Client: What are the target and the starting binder?

Consultant: The target is the ligase-associated DNA damage response endonuclease PdeM from a Saprospiraceae bacterium: MERNSNQANLIHIINGQSLRLLSEKAILWEEEKALILADLHLGKISHFRKNGIAVPIDAEMENFERFSMLLLNNEVEVVYILGDLFHSHHNNQWHLFKNLLGQFSHVVFHLIIGNHDILPVEEYRAENLILHNDEFIIKGFIFTHFPIDSSAHFNICGHIHPGVKMVGKGRQSLRFPCYYISEKQLILPAFGAFTGLHIMEVNEKNSIYIVSENEVINLC

The starting design is a 65-residue minibinder: MKVIVSFDNGELLEVKDVDSISELMDWLDEVRVKHLKERGLDPEDYEVVNVEQGFGIIVVTIKKL

Folding the sequences together gives this model.
């Protein structure tokens, strides 16, 4: 099944590797058949009750379903989760994640532990789940939760929840999540919906890809 | 995506399905001018900001500068 790559994703080449940036706020690393994502915040109750705005449908299940659909719709053999898999300590959310691991038993999941991923070690056990405390290095990349300064490897990370402010006609000021790519680092947008954004400085030396629900746009 | 536009006071103005960021930004300018002028308000005194997004929904507010 093929997606329209001109609207829903764009490829960025780093170290000869093809990183397909998805509007779903995850990366398909094509050569490795790998999915890379960060800051899933499974279990987050995503409701904002200001001014009678309609409540979104169950945000916990929606993020979980979005993740599952990426695995179903793409050829994925490996997943790298760059921290903050869960929003908080909830046994129900771990059981749901374990069910997903069982459904995709042919996929190997790497979790780089983030500041919110605090569960007893025995609960983090599954045959296709590998835990990393700080980092994982592969093919010139260093995967971390927090941004780091590495002289030896290109850093791919999360945590920041990067966004960009777009100024439009008539005093529009809209904020979108983005992939933020500098000389030695790529910061992923947060995968989980209804997260806050850290507005990044737009700089012509960086590659910035803003994302919407079904679109990825190279800003610079 | 589904766009929900309201005034700062919570008054619902419009709901629309849009297919791109470009369509969204063009339409929001039209919505801003239309609803402000209908109320005798100066469009130059108001801005348009998104306050939340996710799960196919973008919530936008027209608010006074």
């Amino acid at each position: 099944m093929e997606r329209n790559s001109n609207q829903a994703n764009l490829i960025h080449i780093i170290n000869g590797q093809s990183l397909r940036l998805l509007s779903e706020k995850a990366i398909l690393w094509e050569e490795e058949k790998a999915l890379i994502l960060a800051d899933l915040h499974l279990g987050k109750i995503s409701h904002f009750r200001k001014n009678g705005i309609a409540v979104p449908i169950d945000a916990e299940m929606e993020n979980f379903e979005r993740f599952s659909m990426l695995l179903l719709n793409n050829e994925v053999e490996v997943v790298y989760i760059l921290g903050d898999l869960f929003h908080s300590h909830h046994n129900n959310q771990w059981h749901l994640f374990k069910n997903l691991l069982g459904q995709f038993s042919h996929v190997v999941f790497h979790l780089i532990i983030g500041n919110h991923d605090i569960l007893p070690v025995e609960e983090y056990r599954a045959e296709n789940l590998i835990l990393h405390n700080d980092e994982f290095i592969i093919k010139g990349f260093i995967f971390t939760h927090f941004p780091i300064d590495s002289s030896a490897h290109f850093n791919i990370c999360g945590h920041i929840h990067p966004g960009v402010k777009m100024v439009g006609k008539g005093r529009q000021s809209l904020r979108f999540p983005c992939y933020y790519i500098s000389e030695k680092q790529l910061i992923l947008p947060a995968f989980g919906a209804f997260t806050g954004l850290h507005i990044m400085e737009v700089n012509e030396k960086n590659s910035i890809y803003i994302v919407s629900e079904n679109e990825v746009i190279n800003l610079c | 995506m589904k766009v929900i536009v309201s005034f700062d006071n919570g008054e619902l103005l419009e709901v629309k399905d849009v297919d791109s960021i470009s369509e969204l930004m063009d339409w929001l300018d039209e919505v801003r001018v239309k609803h402000l002028k209908e109320r005798g308000l100066d469009p130059e005194d108001y801005e348009v900001v998104n306050v939340e997004q996710g799960f196919g929904i973008i919530v936008v507010t027209i608010k006074k500068l």

Client: Where do they meet?

Consultant: The binder's third strand pairs with the target around R171 and S173, its helix covers target L174, F176 and I210, and a loop reaches target F194. All structures and effects on binding here are a model's predictions, not measurements.

Client: What about S to Q at position 20, R to L at 32 and E to L at 52?

Consultant: Computed binding goes down sharply. Loop residue 20 still only grazes the target, and strand residue 52 trades target F48 for I53. On the helix, leucine cannot make R32's hydrogen bond to the target G170 backbone, and nearby pairing with target R171 is lost, which may explain the drop.

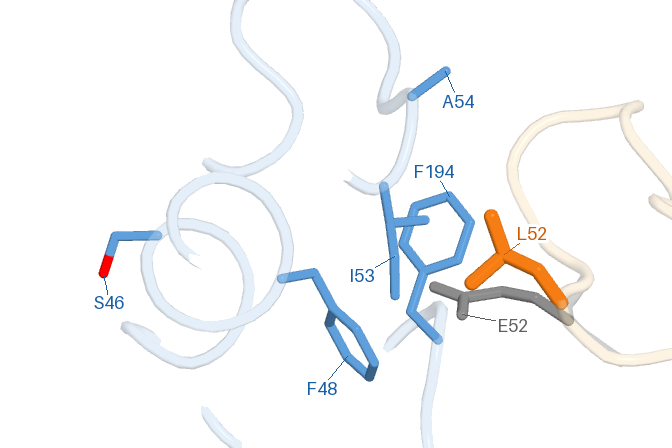
E to L at position 52 near target F48, I53 and F194, with the old side chain gray, the new orange and target residues blue. In every panel, a dashed line is a polar contact in that particular model; some don't hold up in repeat predictions, and the text doesn't count them.

Client: I to L at position 21 and M to F at 25, both helical?

Consultant: The score is essentially level, so the start remains the working design. L21 keeps isoleucine's contacts, including target F176, I210 and I217. F25 adds packing against target M166, L174 and F176, without evident net benefit.

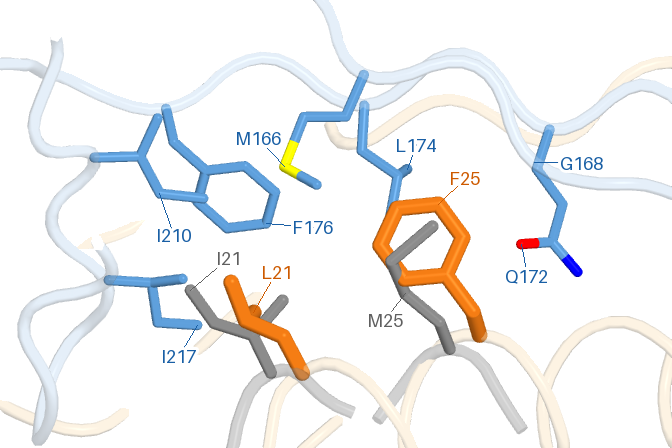
I to L at position 21 and M to F at 25, near target M166, L174, F176 and I210.

Client: V to T at position 51 and V to Q at 59?

Consultant: The modelled interface improves, making this the working design. Strand residue 51 makes no lasting contact either way. On the neighboring strand, residue 59 moves from target I53 to F48, perhaps because the longer glutamine can lie against that ring.

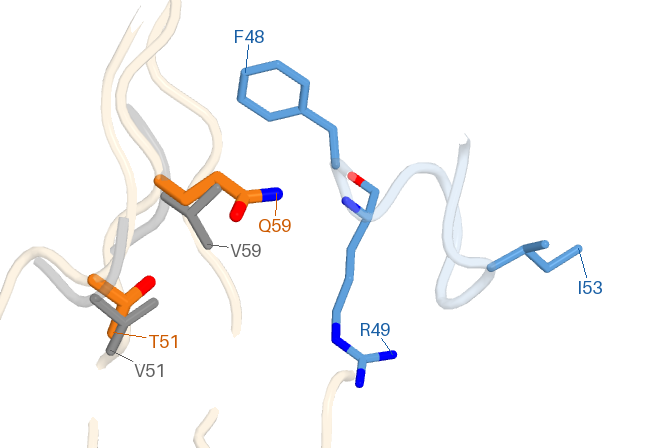
V to Q at position 59 and V to T at 51, near target F48, R49 and I53.

Client: M to Q at position 25 and N to Y at 50?

Consultant: This variant is far less likely to bind, by the model, and has no reliable placement. M25 lay against target M166, while strand residue N50 hydrogen-bonded to the target R175 backbone. Polarity at 25 or bulk at 50 could be responsible.

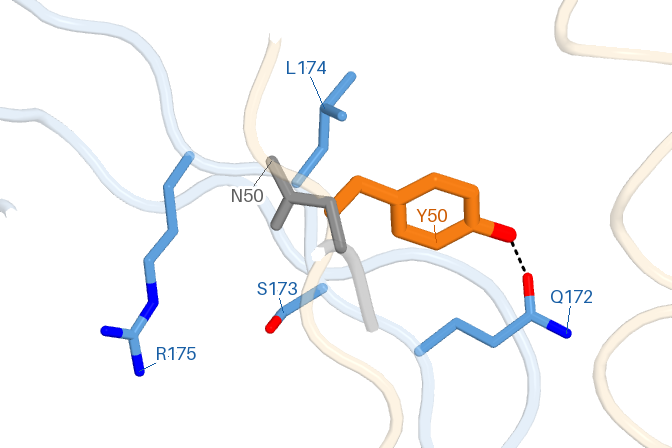
N to Y at position 50, near target L174 and R175.

Client: I to M at position 4, D to Q at 29 and E to A at 52?

Consultant: They are computed to be unfavorable. Strand residue 4 has no steady contact before or after. Helix residue 29 goes from resting on target K169 to brushing it, and loses a charge that could complement that lysine. A52 gains packing on target I53 and F194, evidently without compensating.

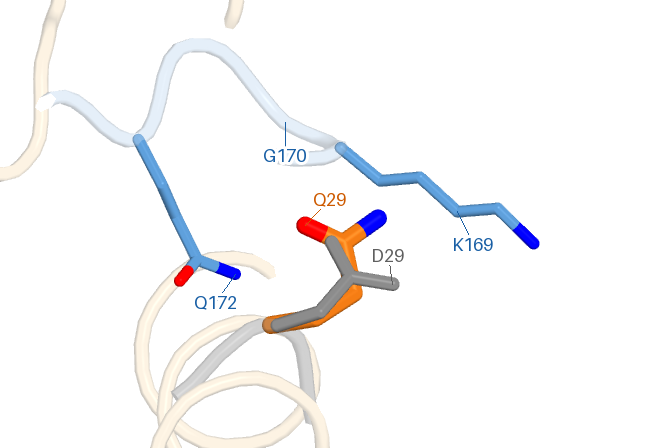
D to Q at position 29, near target K169, G170 and Q172.

Client: D to N at position 29 and E to M at 44?

Consultant: The pair is inferior by the score. Residue 29 shifts from target K169 to G170. Loop residue 44 keeps its backbone hydrogen bond to target R171 but loses the salt bridge. Two acids disappear together, so neither can be singled out.

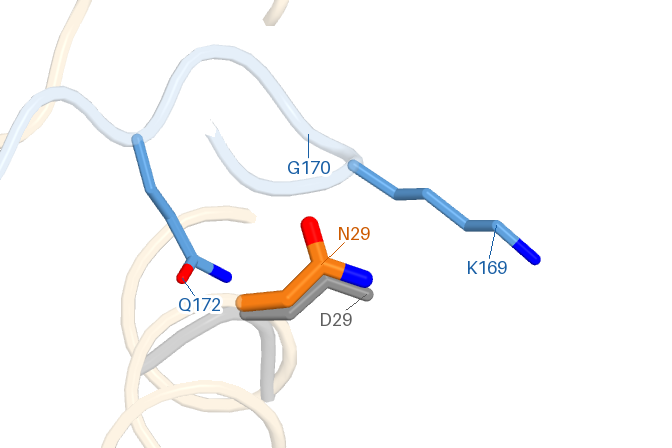
D to N at position 29, near target K169 and G170.

Client: D to E at position 17, E to G at 52 and F to A at 55?

Consultant: Computed binding falls. Residue 17 lies away from the target. G52 loses a light touch on target F194, and glycine may loosen the strand. Loop residue F55 spread across target E62, R66, F194 and their neighbors, whereas alanine reaches only E62.

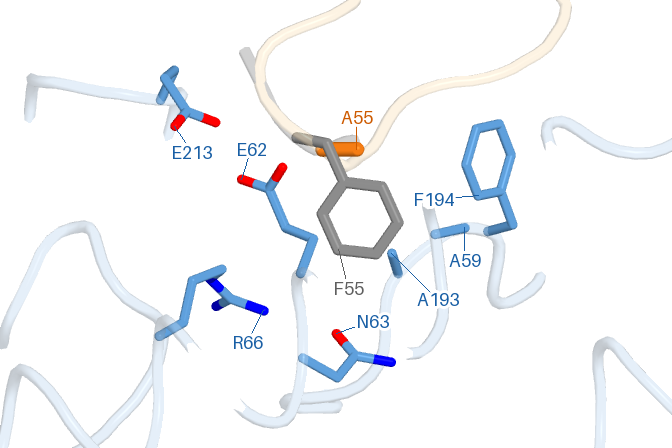
F to A at position 55, near target E62, R66 and F194.

Client: N to Q at position 50 and G to Y at 54?

Consultant: The modelled interface deteriorates badly. Q50 preserves asparagine's contacts. At the strand's end, Y54 packs on target F48, I57 and F194 where glycine hardly touched, but binder Q53 loses its hydrogen bond to target R175. The ring may displace the strand.

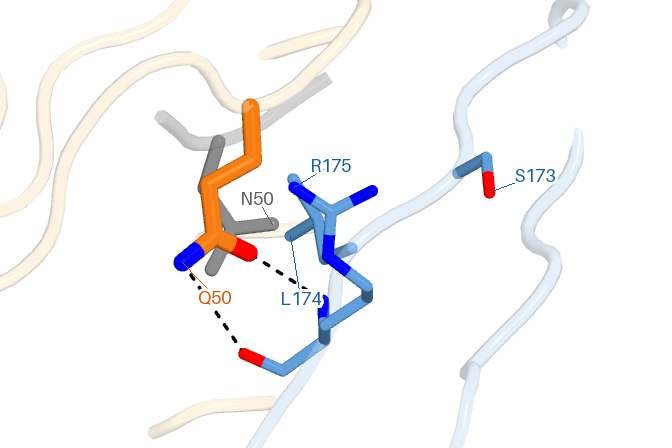
N to Q at position 50, near target L174 and R175.

Client: S to T at position 20, M to F at 25 and F to A at 55?

Consultant: This variant is more likely to bind, by the model, and becomes the working design. T20 settles against target E215, which serine only skimmed. F25 extends beyond target M166 to L174 and F176, a greasy surface suited to a ring. A55 retains target E62 and F194. The latter two changes appeared earlier without a gain, so the combination may matter.

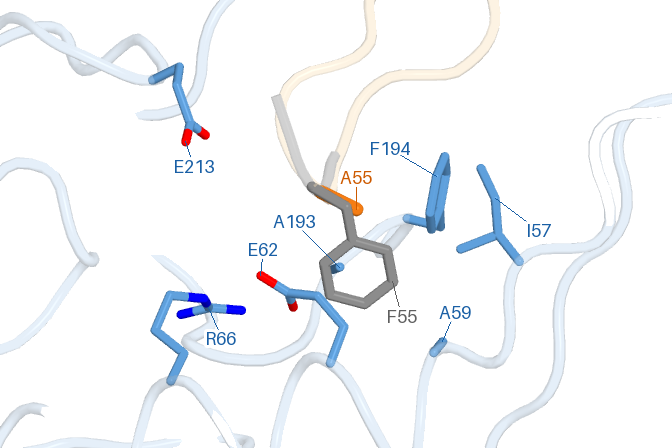
F to A at position 55, near target E62, A193 and F194.

Client: V to I at position 15, D to K at 26 and E to D at 52?

Consultant: Computed binding holds steady, and the working design stays. Strand residue 15 remains out of contact, helix residue 26 now just reaches target Q172, and the shorter acid at 52 swaps target F48 for F194.

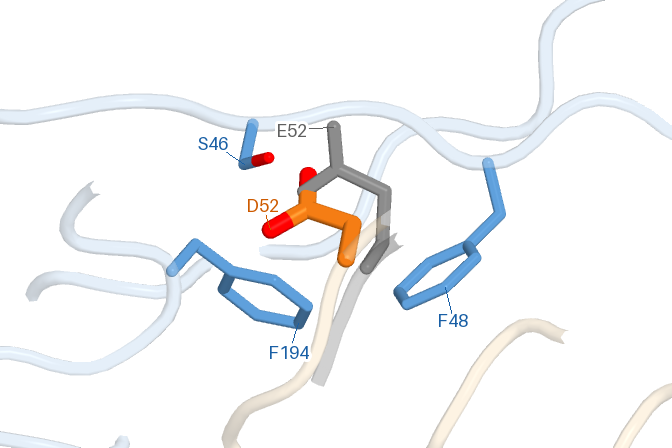
E to D at position 52, near target F48 and F194.

Client: S to T at position 6, with E to D at 52?

Consultant: The score barely moves, and neither is kept. Strand residue 6 picks up a faint contact with target N51, and D52 makes the same swap, suggesting either acid serves.

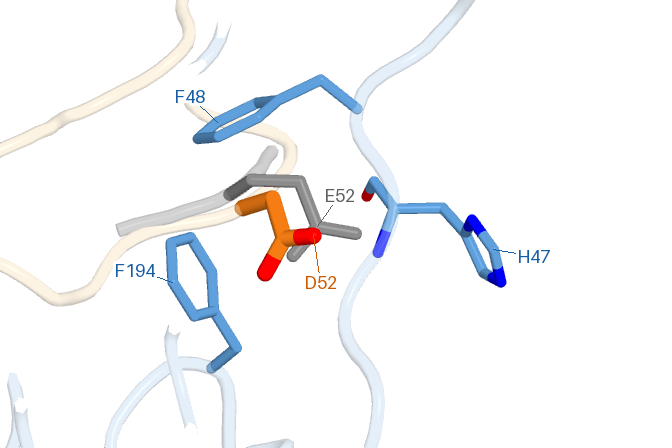
E to D at position 52, beside target H47, F48 and F194.

Client: I to N at position 57 and Q to N at 59?

Consultant: Together they are computed to be unfavorable. Both fourth-strand residues lay on target F48, and neither asparagine does, probably being too short or polar. Binder Q53 also loses its backbone pairing with target F194.

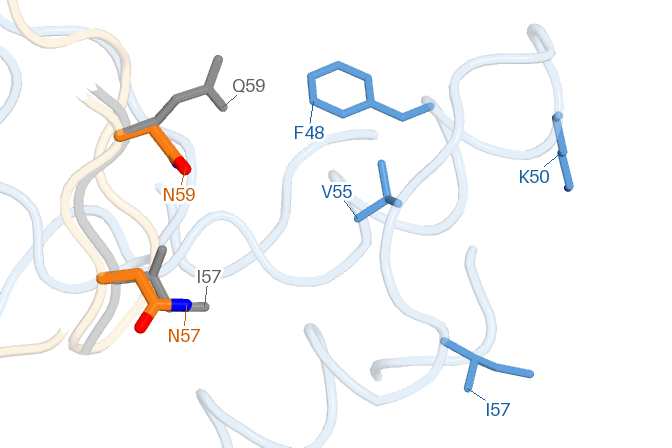
I to N at position 57 and Q to N at 59, near target F48.

Client: E to V at position 44 and I to M at 58?

Consultant: Computed binding goes up, giving a new working design. V44 gives up the salt bridge to target R171 but keeps the backbone bond, so that charge pair seems dispensable. Strand residue 58 only grazes target F176 either way. Binder R32 now leans on target R171 despite their like charges. The contacts don't clearly explain the gain.

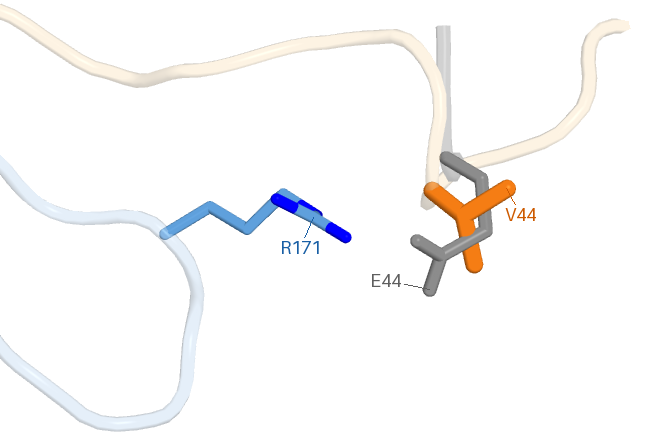
E to V at position 44, beside target R171.

Client: F to S at position 25, D to L at 26 and R to W at 32?

Consultant: The variant is inferior by the score. S25 adds a hydrogen bond to target Q172 but abandons the ring's hydrophobic packing, the likeliest cost. L26 loses a slight touch on that glutamine, while W32 still hydrogen-bonds to target G170.

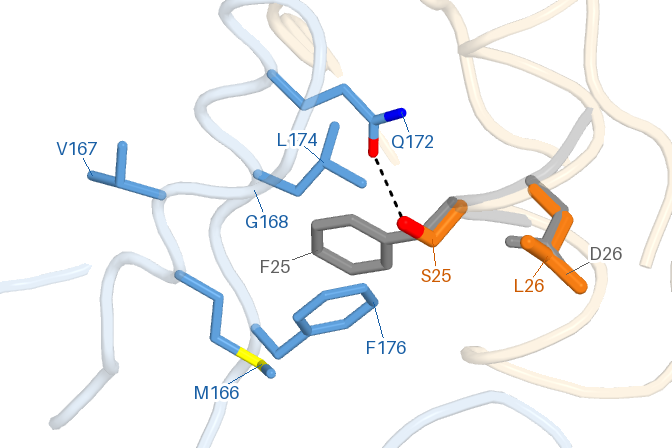
F to S at position 25 and D to L at 26, near target M166, Q172, L174 and F176.

Client: Y to G at position 46 and E to Y at 47?

Consultant: The modelled interface deteriorates greatly. Both residues only skimmed target R171. Y47 now packs on it, but binder L65 loses it, and distant A55 leaves target E62 and F194. Glycine may destabilize the start of the pairing strand.

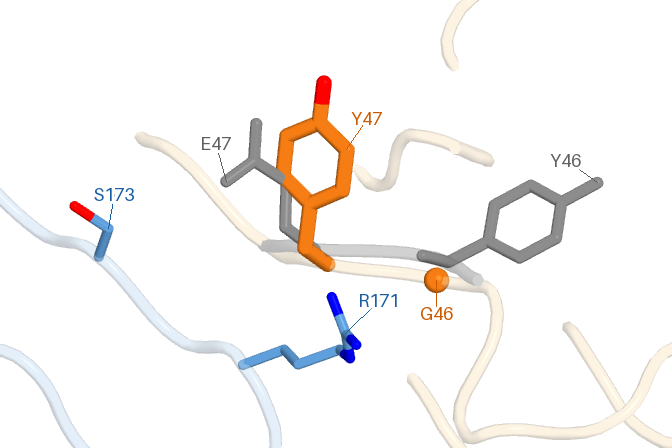
E to Y at position 47 and Y to G at 46, near target R171 and S173.

Client: I to M at position 21 and L to M at 28?

Consultant: Computed binding drops steeply. Both helix residues keep their partners, with M21 adding target V211 and M28 reaching from target L174 to Q172. Contacts alone don't explain this, though flexible methionines may fit less snugly than branched side chains.

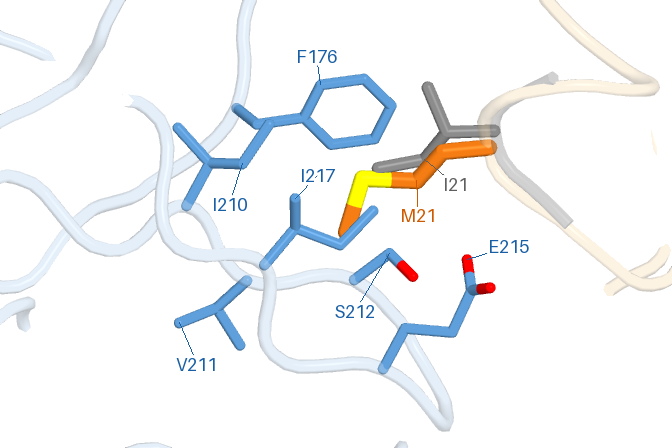
I to M at position 21, near target F176, I210, V211 and I217.

Client: Which design comes out best overall?

Consultant: The one carrying T20, F25, V44, T51, A55, M58 and Q59, which is far superior to the start by the score and has a confidently predicted interface: MKVIVSFDNGELLEVKDVDTISELFDWLDEVRVKHLKERGLDPVDYEVVNTEQGAGIMQVTIKKL

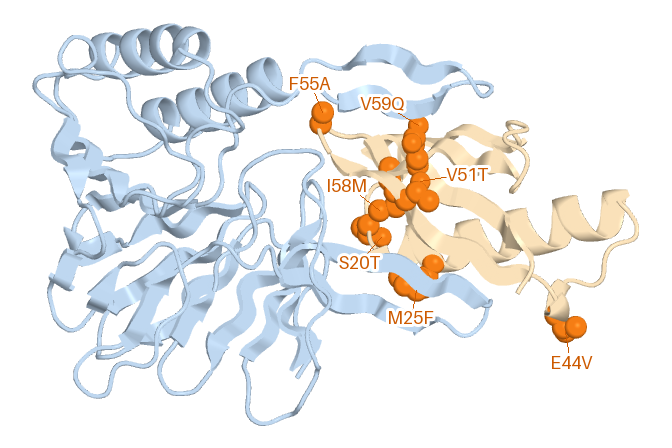
The final complex, with the target pale blue, the binder pale orange and changed side chains as orange spheres.

Client: What does this target want from a binder?

Consultant: Changes always came in groups, so individual roles are inferred. The predictions favor a hydrophobic helix face over target M166, L174, F176 and I210, with isoleucine or leucine at 21, leucine at 24 and 28, and phenylalanine at 25. They favor backbone pairing through binder V48, hydrogen bonds from binder N50 and Q53 to target R175, and a donor at 32 for target G170. Binder I57 and Q59 cover target F48, an acid suits 52, and alanine can suffice at 55.

The predictions argue against polar residues at 25, amides at 29, tyrosine at 50 or 54, glycine at 46 or 52, and paired methionines at 21 and 28. Extra contacts alone do not ensure better computed binding.